Nanobody variants against a Bacillota DUF503 domain-containing protein

Target, the DUF503 protein or one domain of it: MITAICNIEIYIYESNSLKDKRKVIKSLMNRIRERYNVSVSETDYNEKWNRAVISVAHVSNSRVLGEQIIDKVIDFIEKDGRVEITNTERMTY

Starting nanobody: QVQLQESGGGLVQAGGSLRLSCAASGSDVSKSVITWYRQAPGKQREWVATMDEDGILFYASSVEGRFTLSRDNAKNTVYLQMNSLKPEDTAVYYCNLADDAGKYWGQGTQVTVSS

Co-folded model of the target and the binder:
């Protein structure tokens, strides 16, 4: 059993309140859940208006499959013009 | 090679309308994520609106209800219809296209809203 994890730090364009950020982050996470078989949650900078960490986890029987799914999630977030990825940190257990 | 050409900017009175165009070549807008950004002098670039690859639309709260994204696949062009313009909308507007190969920027088009 392989658990692939990625912590993805993002900057949120035009966020003037926690309400603005929540709208963007909730939308992004819902879109990720709809497309990929992953667990996704906001795990840091919850109190910041223009930053967040989104953490993604996938359980599989293959390290390669886990890495591929994490790559696809990163690519999906990179296409979203509302945010910009500023850091990624991968872990495998 | 992906190229983006923005057009449709100009000078308009407050309350007026403009339609911006982003014509793409070298990539298919119907399979891409298209985003409009704007930047006013002395300010950070800000997000305006996004059309994702499924055609789902997202708007910044400052423009929601006034701006509308649309797409013409035959012309490979995305439009930003800007209504009820305010002086605060004055900026250079940039189109960005993201496909599987990368992200691409236009050179921008100036929008000036006089009071």
């Amino acid at each position: 059993m392989i658990t692939a994890i990625c912590n993805i730090e993002i900057y949120i364009y035009e966020s003037n309140s926690l309400k603005d950020k929540r709208k963007v982050i909730k939308s992004l996470m819902n879109r990720i859940r709809e497309r990929y078989n992953v667990s996704v949650s906001e795990t840091d900078y919850n109190e910041k208006w223009n930053r967040a960490v989104i953490s993604v986890a996938h359980v599989s029987n293959s390290r390669v499959l886990g890495e591929q799914i994490i790559d696809k999630v990163i690519d999906f977030i990179e296409k979203d013009g509302r945010v910009e990825i500023t850091n990624t940190e991968r872990m495998t257990y | 090679q992906v190229q983006l050409q923005e057009s449709g900017g100009g000078l308009v009175q407050a309350g007026g309308s403009l339609r911006l165009s982003c014509a793409a070549s070298g990539s298919d807008v119907s399979k891409s994520v298209i985003t409009w950004y704007r930047q006013a002098p002395g300010k950070q670039r800000e997000w305006v609106a996004t059309m994702d690859e499924d055609g789902i639309l997202f708007y910044a709260s400052s423009v929601e209800g006034r701006f509308t994204l649309s797409r013409d696949n035959a012309k490979n062009t995305v439009y930003l219809q800007m209504n009820s313009l305010k002086p605060e909308d004055t900026a250079v507007y940039y189109c960005n296209l993201a496909d599987d190969a990368g992200k691409y920027w236009g050179q921008g088009t100036q929008v000036t809203v006089s009071s």

In the starting complex, the nanobody's CDR2 faces the target's Arg31, Arg35 and Arg82. CDR1 and CDR3 meet the target's Glu78, Lys79 and Gly81 at a helix end and adjoining loop, while the framework lies against the target's loop residues Tyr13 and Glu14. Numbering is sequential along each chain and follows no antibody scheme. All structures and changes in binding here are predictions, not measurements.

1. V33I is predicted to weaken binding. The binder's Val33, in CDR1, rests against the target's Lys79, whereas the isoleucine variant cannot be placed reliably. The extra methylene may be more than this spot accommodates, so the starting design stays.

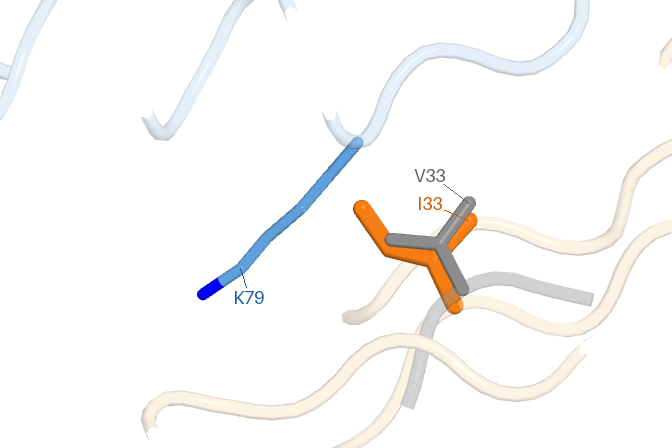
V33I beside the target's Lys79, with the old side chain in gray, the new one in orange and target residues in blue. Throughout, dashed lines are the polar contacts of just the one model drawn; a bond that most other predictions lack is treated as absent in the text.

2. E53D underperforms in silico and is dropped. The binder's Glu53, in CDR2, has no consistent partner on the target, yet shortening it leaves the binding mode uncertain. The contacts do not explain this.

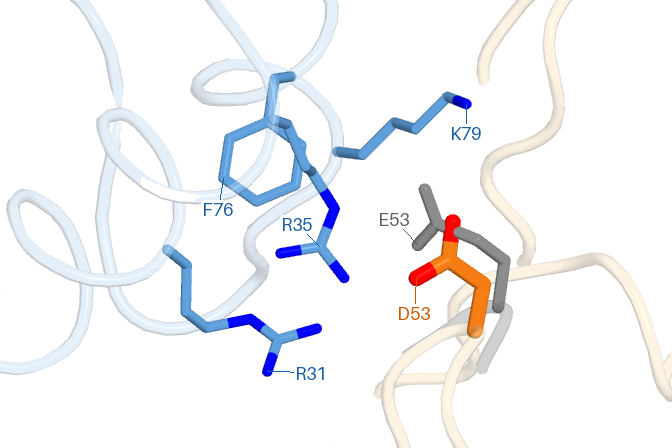
E53D with the target's Arg31, Arg35, Phe76 and Lys79.

3. With K103N, predicted affinity decreases sharply. The binder's Lys103, in CDR3, hydrogen-bonds to the backbone of the target's Glu78, and the variant has no dependable placement. Asparagine is neutral and may be too short to reach that backbone. Lysine stays.

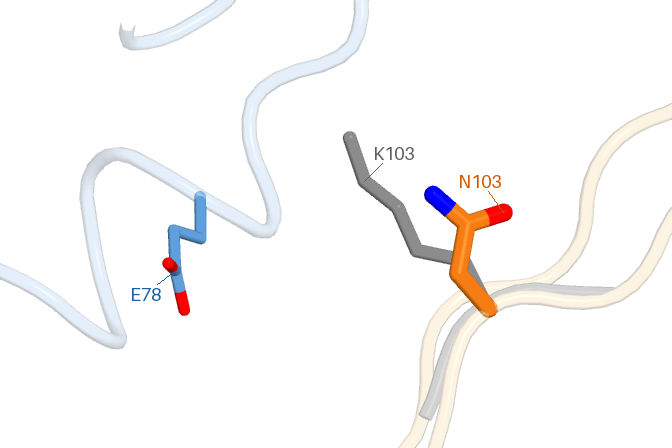
K103N near the target's Glu78, with the variant laid onto the earlier design's pose.

4. T50N+D54W+I56W+F58D, all in CDR2, is predicted to strengthen binding. Thr50 only grazes the target, whereas Asn50 hydrogen-bonds to its Arg31 and leans on its Arg82. Position 54 trades a salt bridge with the target's Arg35 for tryptophan packing against Arg35 and Phe76. Trp56 covers the target's Asn30, Arg31 and Glu34, where Ile56 had no lasting contact. Asp58 keeps the contact Phe58 made with the target's Arg82, adding salt bridges to Arg31 and Arg82 and a hydrogen bond to Ser27.

The nanobody shifts: its Trp47 gains the target's Val24, while packing on the target's Tyr13 and Gly81 is lost. Arginine suits both carboxylates and flat aromatic rings, which may explain the gain, though no single change can be credited. This becomes the best design so far.

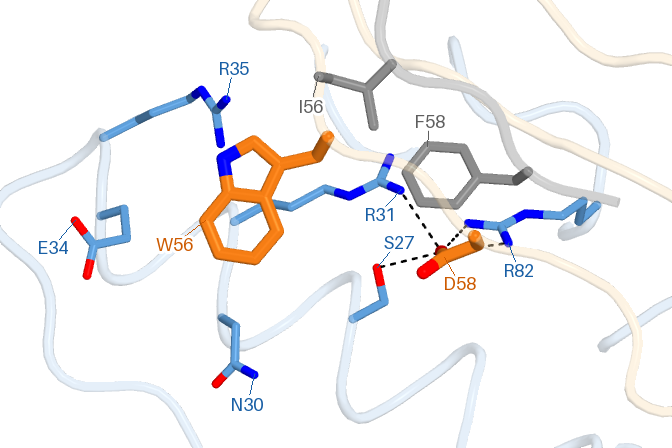
F58D and I56W with the target's Ser27, Asn30, Arg31, Glu34, Arg35 and Arg82.

5. For N50S+D58Y+D99Y+K103R, predicted affinity decreases. The binder's Asn50 and Asp58 had engaged the target's Arg31 and Arg82, but the nanobody now sits differently. Its Ser50 touches the target's Leu65, and its Tyr58 meets Tyr36, Leu65, Ile69 and the Asn37 backbone. In CDR3, Tyr99 and Arg103 merely brush the target. Removing polar partners of the arginines may have unseated the earlier arrangement, and the variant is set aside.

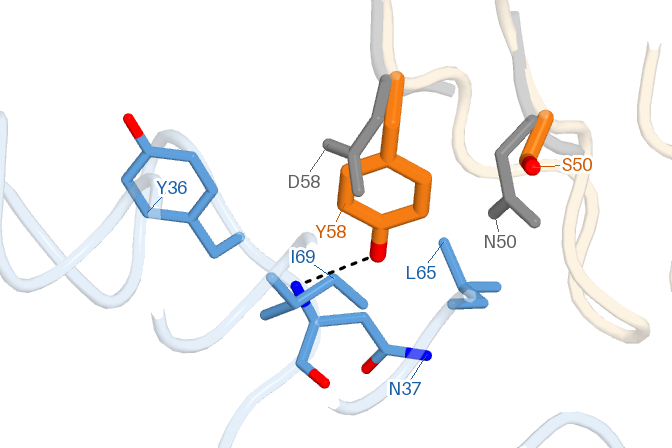
D58Y and N50S with the target's Tyr36, Asn37, Leu65 and Ile69, the old binder laid onto the new pose.

6. D52Y+D58E+Y59L+K103R underperforms badly in silico and is discarded. No trustworthy complex emerges. The changes remove the binder's Asp52, which pairs with the target's Arg31 and Arg35, lengthen the acid at 58 and replace Lys103. They also alter the binder's Tyr59, whose backbone hydrogen-bonds to the target's Lys23. The loss cannot be assigned among them.

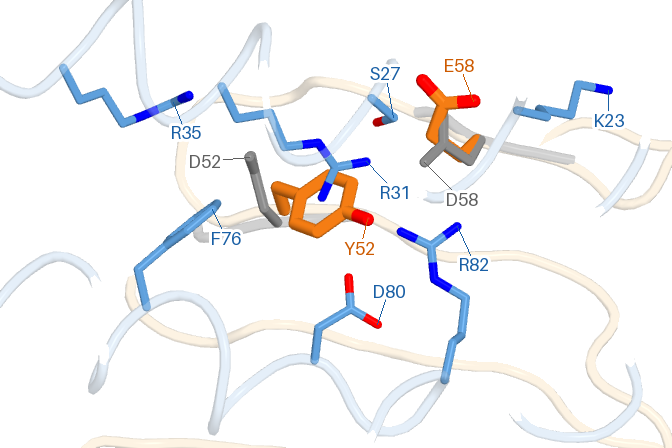
D58E and D52Y near the target's Arg31, Arg35 and Arg82, with the variant laid onto the earlier design's pose.

7. N50D+D52N is predicted to weaken binding greatly. The binder's Asn50 hydrogen-bonds to the target's Arg31, and its Asp52 forms salt bridges with Arg31 and Arg35. Swapping amide and acid preserves net charge but leaves the complex ill-defined, suggesting that placement of the charge matters. Neither change is kept.

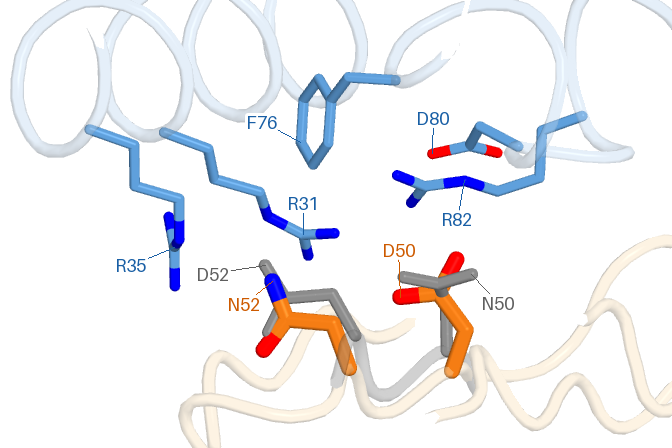
N50D and D52N near the target's Arg31, Arg35, Asp80 and Arg82, with the variant laid onto the earlier design's pose.

8. E53D, now in the remodelled CDR2, outperforms the best design so far in silico and is carried forward. Here the binder's Glu53 pairs with the target's Lys79, and the shorter Asp53 switches to Arg35. The binder's Tyr37 gains packing against the target's Gly81, and its Trp54 moves from the target's Phe76 to Glu34. The contrast with variant 2 suggests that this change depends on its neighbours.

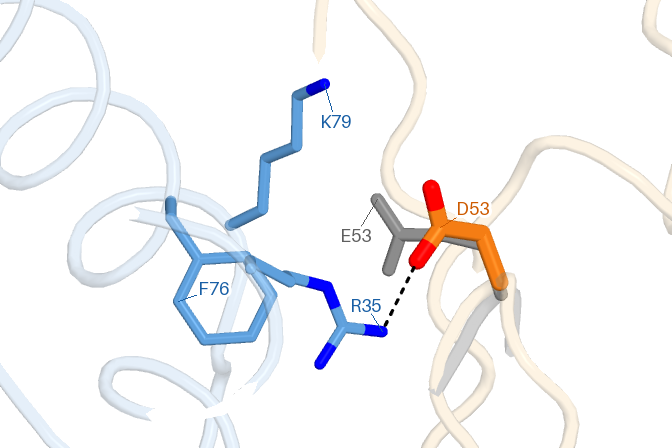
E53D with the target's Arg35, Phe76 and Lys79.

9. Predicted affinity decreases steeply with W54D+W56Y. The binder's Trp54 lies against the target's Glu34 and Arg35, whereas Asp54 forms a salt bridge with Arg31. Tyr56 touches only the target's Arg31, where Trp56 also reached Asn30 and Glu34. The binder's Asn50 loses its hydrogen bond to Arg31 too. The new ion pair apparently cannot replace the lost coverage, so both tryptophans stay.

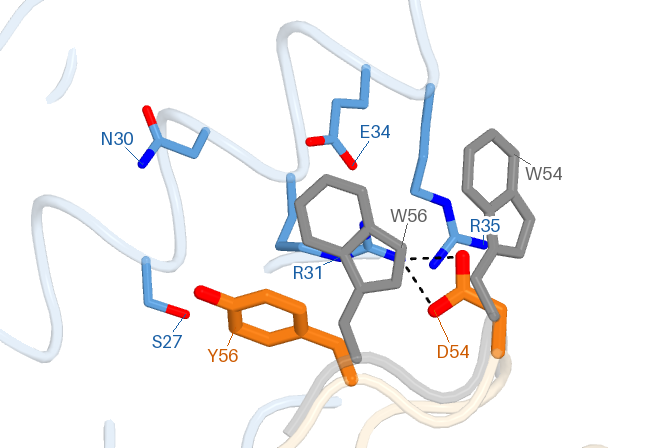
W56Y and W54D with the target's Asn30, Arg31, Glu34 and Arg35.

10. K31S leaves predicted affinity essentially unchanged. Neither lysine nor serine at this CDR1 position of the binder keeps contact with the target, which fits the neutral result. The change is not adopted.

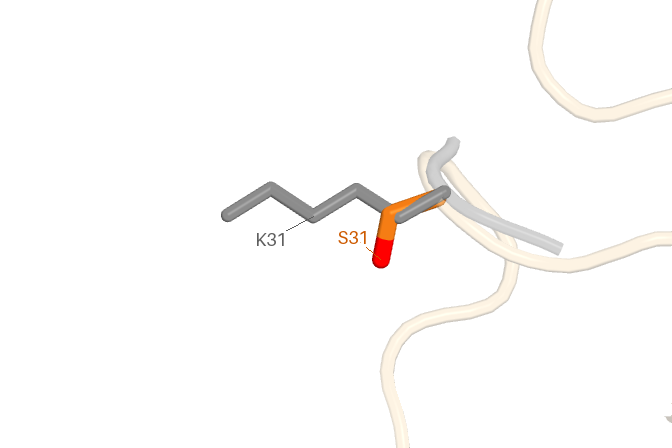
K31S, with no target residue close enough to be drawn.

11. D53Y is predicted to weaken binding markedly and is dropped. It removes the salt bridge between the binder's Asp53 and the target's Arg35, and the variant has no convincing placement. Lost charge, added bulk or both could be responsible.

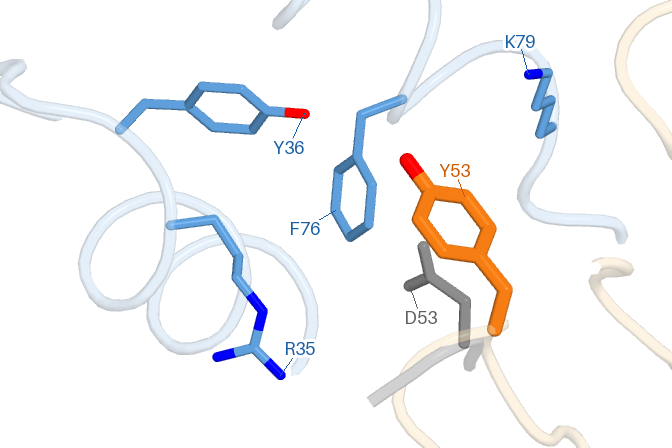
D53Y with the target's Arg35, Tyr36, Phe76 and Lys79.

12. D52W+D58E+Y59S+A98I underperforms by a wide margin in silico. Beforehand, the binder's Asp52 and Asp58 pair with the target's arginines, its Tyr59 backbone bonds to Lys23, and its Ala98, in CDR3, rests against Lys79. Afterwards the binding mode is unresolved. Several side chains grow at once, so crowding is plausible, but no culprit is isolated. The set is discarded.

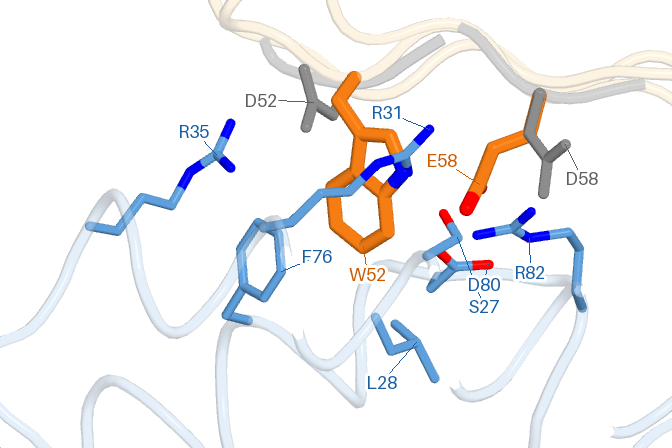
D58E and D52W near the target's Arg31, Arg35, Phe76 and Arg82, with the variant laid onto the earlier design's pose.

13. With D58F alone, predicted affinity decreases strongly. The salt bridge from the binder's Asp58 to the target's Arg82 is removed, and no reliable complex forms in the model. Phenylalanine sat against Arg82 in the starting design, so the remodelled loop seems to have come to depend on the aspartate, which stays.

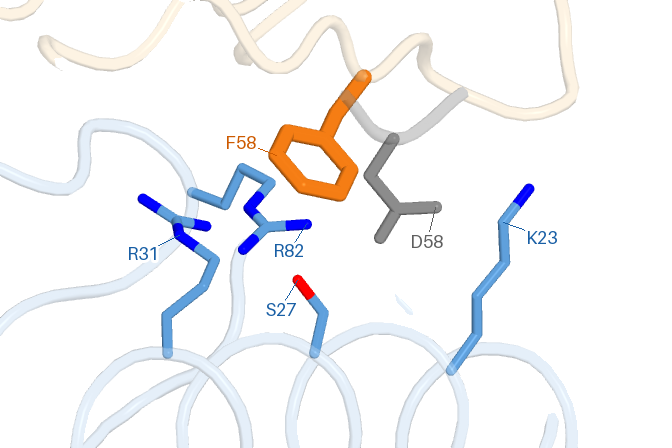
D58F with the target's Lys23, Ser27, Arg31 and Arg82.

14. D58W is predicted to weaken binding severely and is not kept. The larger ring likewise gives up the charge pairing with the target's Arg82 and leaves the nanobody's position uncertain. This supports a preference for a small acid at 58 in this loop.

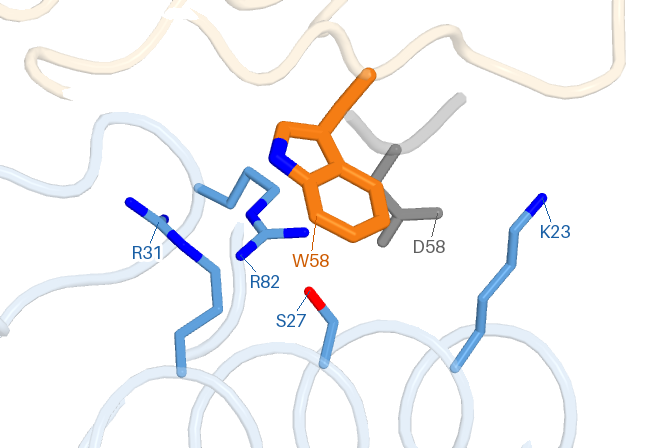
D58W with the target's Lys23, Ser27, Arg31 and Arg82.

15. D52W+W56E is predicted to strengthen binding. The binder's Trp52 gives up the salt bridges Asp52 made with the target's Arg31 and Arg35, but nestles against Arg31, Phe76 and Asp80. Glu56 covers less of the target than Trp56 but supplies a salt bridge to Arg31. The nanobody shifts, bringing its Tyr37 and Trp47 back to the target's Tyr13 and its Trp54 back to Phe76. Its Asn50 now hydrogen-bonds to the target's Asp80 instead of Arg31, and its Asp53 lets go of Arg35.

Ring and acid have effectively traded places, so Arg31 keeps a counter-charge while the target's Phe76 gains aromatic neighbours. That may be why Trp52 fits here, although it was part of the underperforming variant 12. The pair is carried forward as the best design so far.

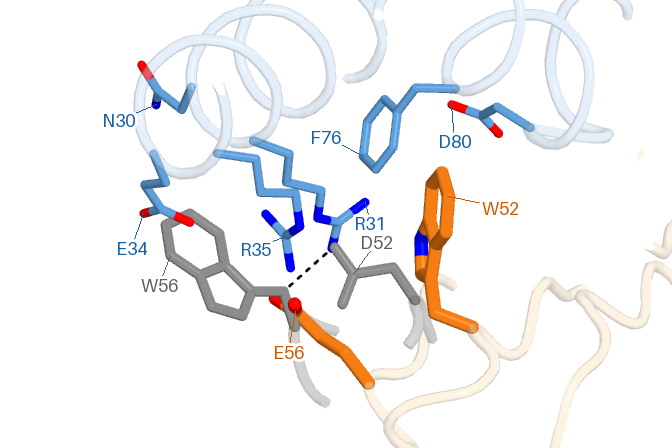
D52W and W56E with the target's Arg31, Glu34, Arg35, Phe76 and Asp80.

16. W54D+D100W underperforms in silico and is set aside. The binder's Asp54 makes salt bridges with the target's Arg31 and Arg35, but forfeits the packing of Trp54 against Arg35 and Phe76. In CDR3, Trp100 only skims the target's Lys79, with which Asp100 formed a salt bridge. Either loss could account for the result.

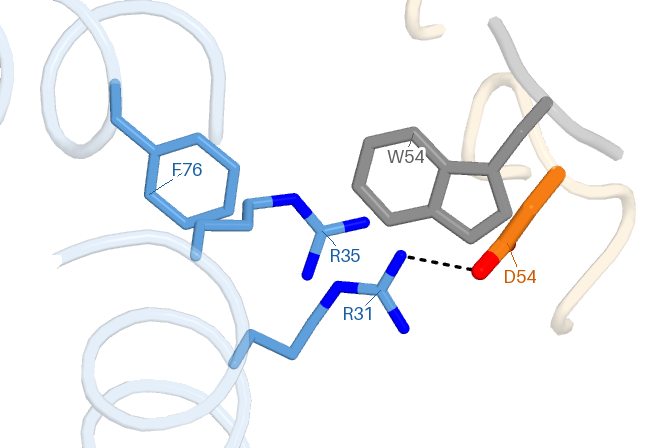
W54D with the target's Arg31, Arg35 and Phe76.

17. For T35N+N50W+W52V+W54Y, predicted affinity decreases drastically, and the model settles on no clear complex. The binder's Thr35, in CDR1, had touched the target's Gly81, its Asn50 had bonded to Asp80, and both tryptophans had met Phe76. Shrinking those side chains while enlarging position 50 may spoil the fit. None of the changes is kept.

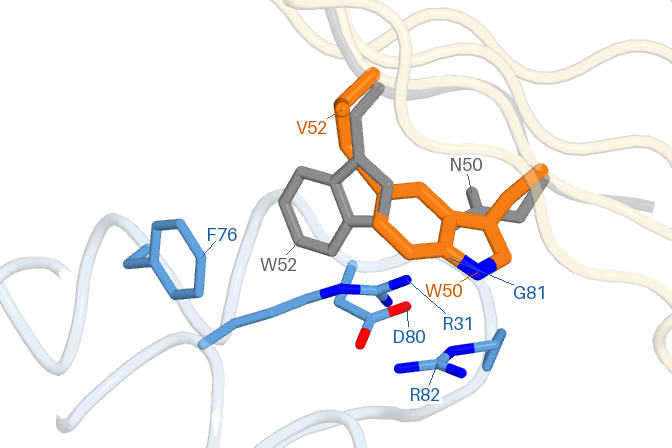
N50W and W52V near the target's Arg31, Phe76, Asp80 and Arg82, with the variant laid onto the earlier design's pose.

18. N50I+E56R is predicted to weaken binding substantially and is dropped. The binder's Ile50 still touches the target's Arg82 but cannot replace Asn50's hydrogen bond to Asp80. Arg56 finds a salt bridge with the target's Glu34, yet puts positive charge beside Arg31, where Glu56 offered a counter-charge. The binder's Glu46 also approaches the target's like-charged Glu14, and packing against the target's Tyr13 and Gly81 is lost. Repulsion and the missing hydrogen bond may both contribute.

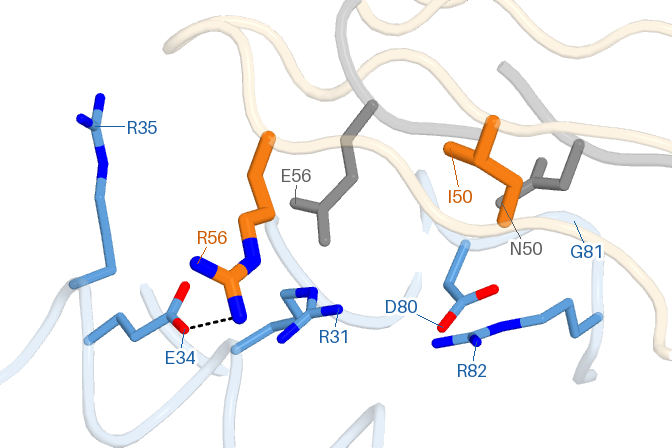
E56R and N50I with the target's Arg31, Glu34, Asp80 and Arg82.

The best design overall is variant 15, which differs from the start by T50N+D52W+E53D+D54W+I56E+F58D, all in CDR2. It far outperforms the starting nanobody in silico, and its interface is modelled with confidence.

Final nanobody: QVQLQESGGGLVQAGGSLRLSCAASGSDVSKSVITWYRQAPGKQREWVANMWDWGELDYASSVEGRFTLSRDNAKNTVYLQMNSLKPEDTAVYYCNLADDAGKYWGQGTQVTVSS

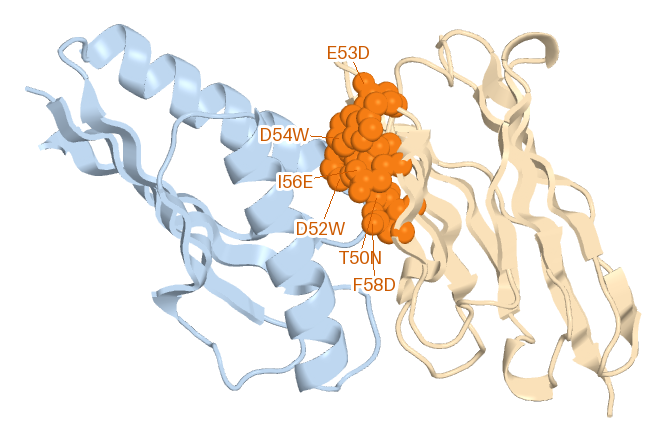
The whole final complex, with the target in pale blue, the binder in pale orange and side chains that differ from the start as orange spheres.

The predictions favor a CDR2 that meets the target's arginines with both acids and aromatic rings. The clearest preference is for aspartate at binder position 58, paired with the target's Arg31 and Arg82. Glu56 also counters Arg31, tryptophans at 52 and 54 cover the target's Arg31, Arg35 and Phe76, and Asn50 offers a polar partner to its Asp80. These were selected in combination and are best kept together. Aspartate is favored at 53 once the loop is remodelled, although its salt bridge does not persist in the final complex.

Around this core, the predictions favor keeping the binder's compact Val33 and Ala98 and acidic Asp100 against the target's Lys79, and its Lys103 within reach of the Glu78 backbone. The framework contributes too: Tyr37 and Trp47 lie against the target's Tyr13, and Glu64 pairs with its Lys23. The models disfavor aromatic rings at 53 or 58 in the remodelled loop, isoleucine at 33 and asparagine at 103. On evidence from combined changes only, they also argue against positive charge beside the target's Arg31 and against trading the binder's Trp54 for an acid.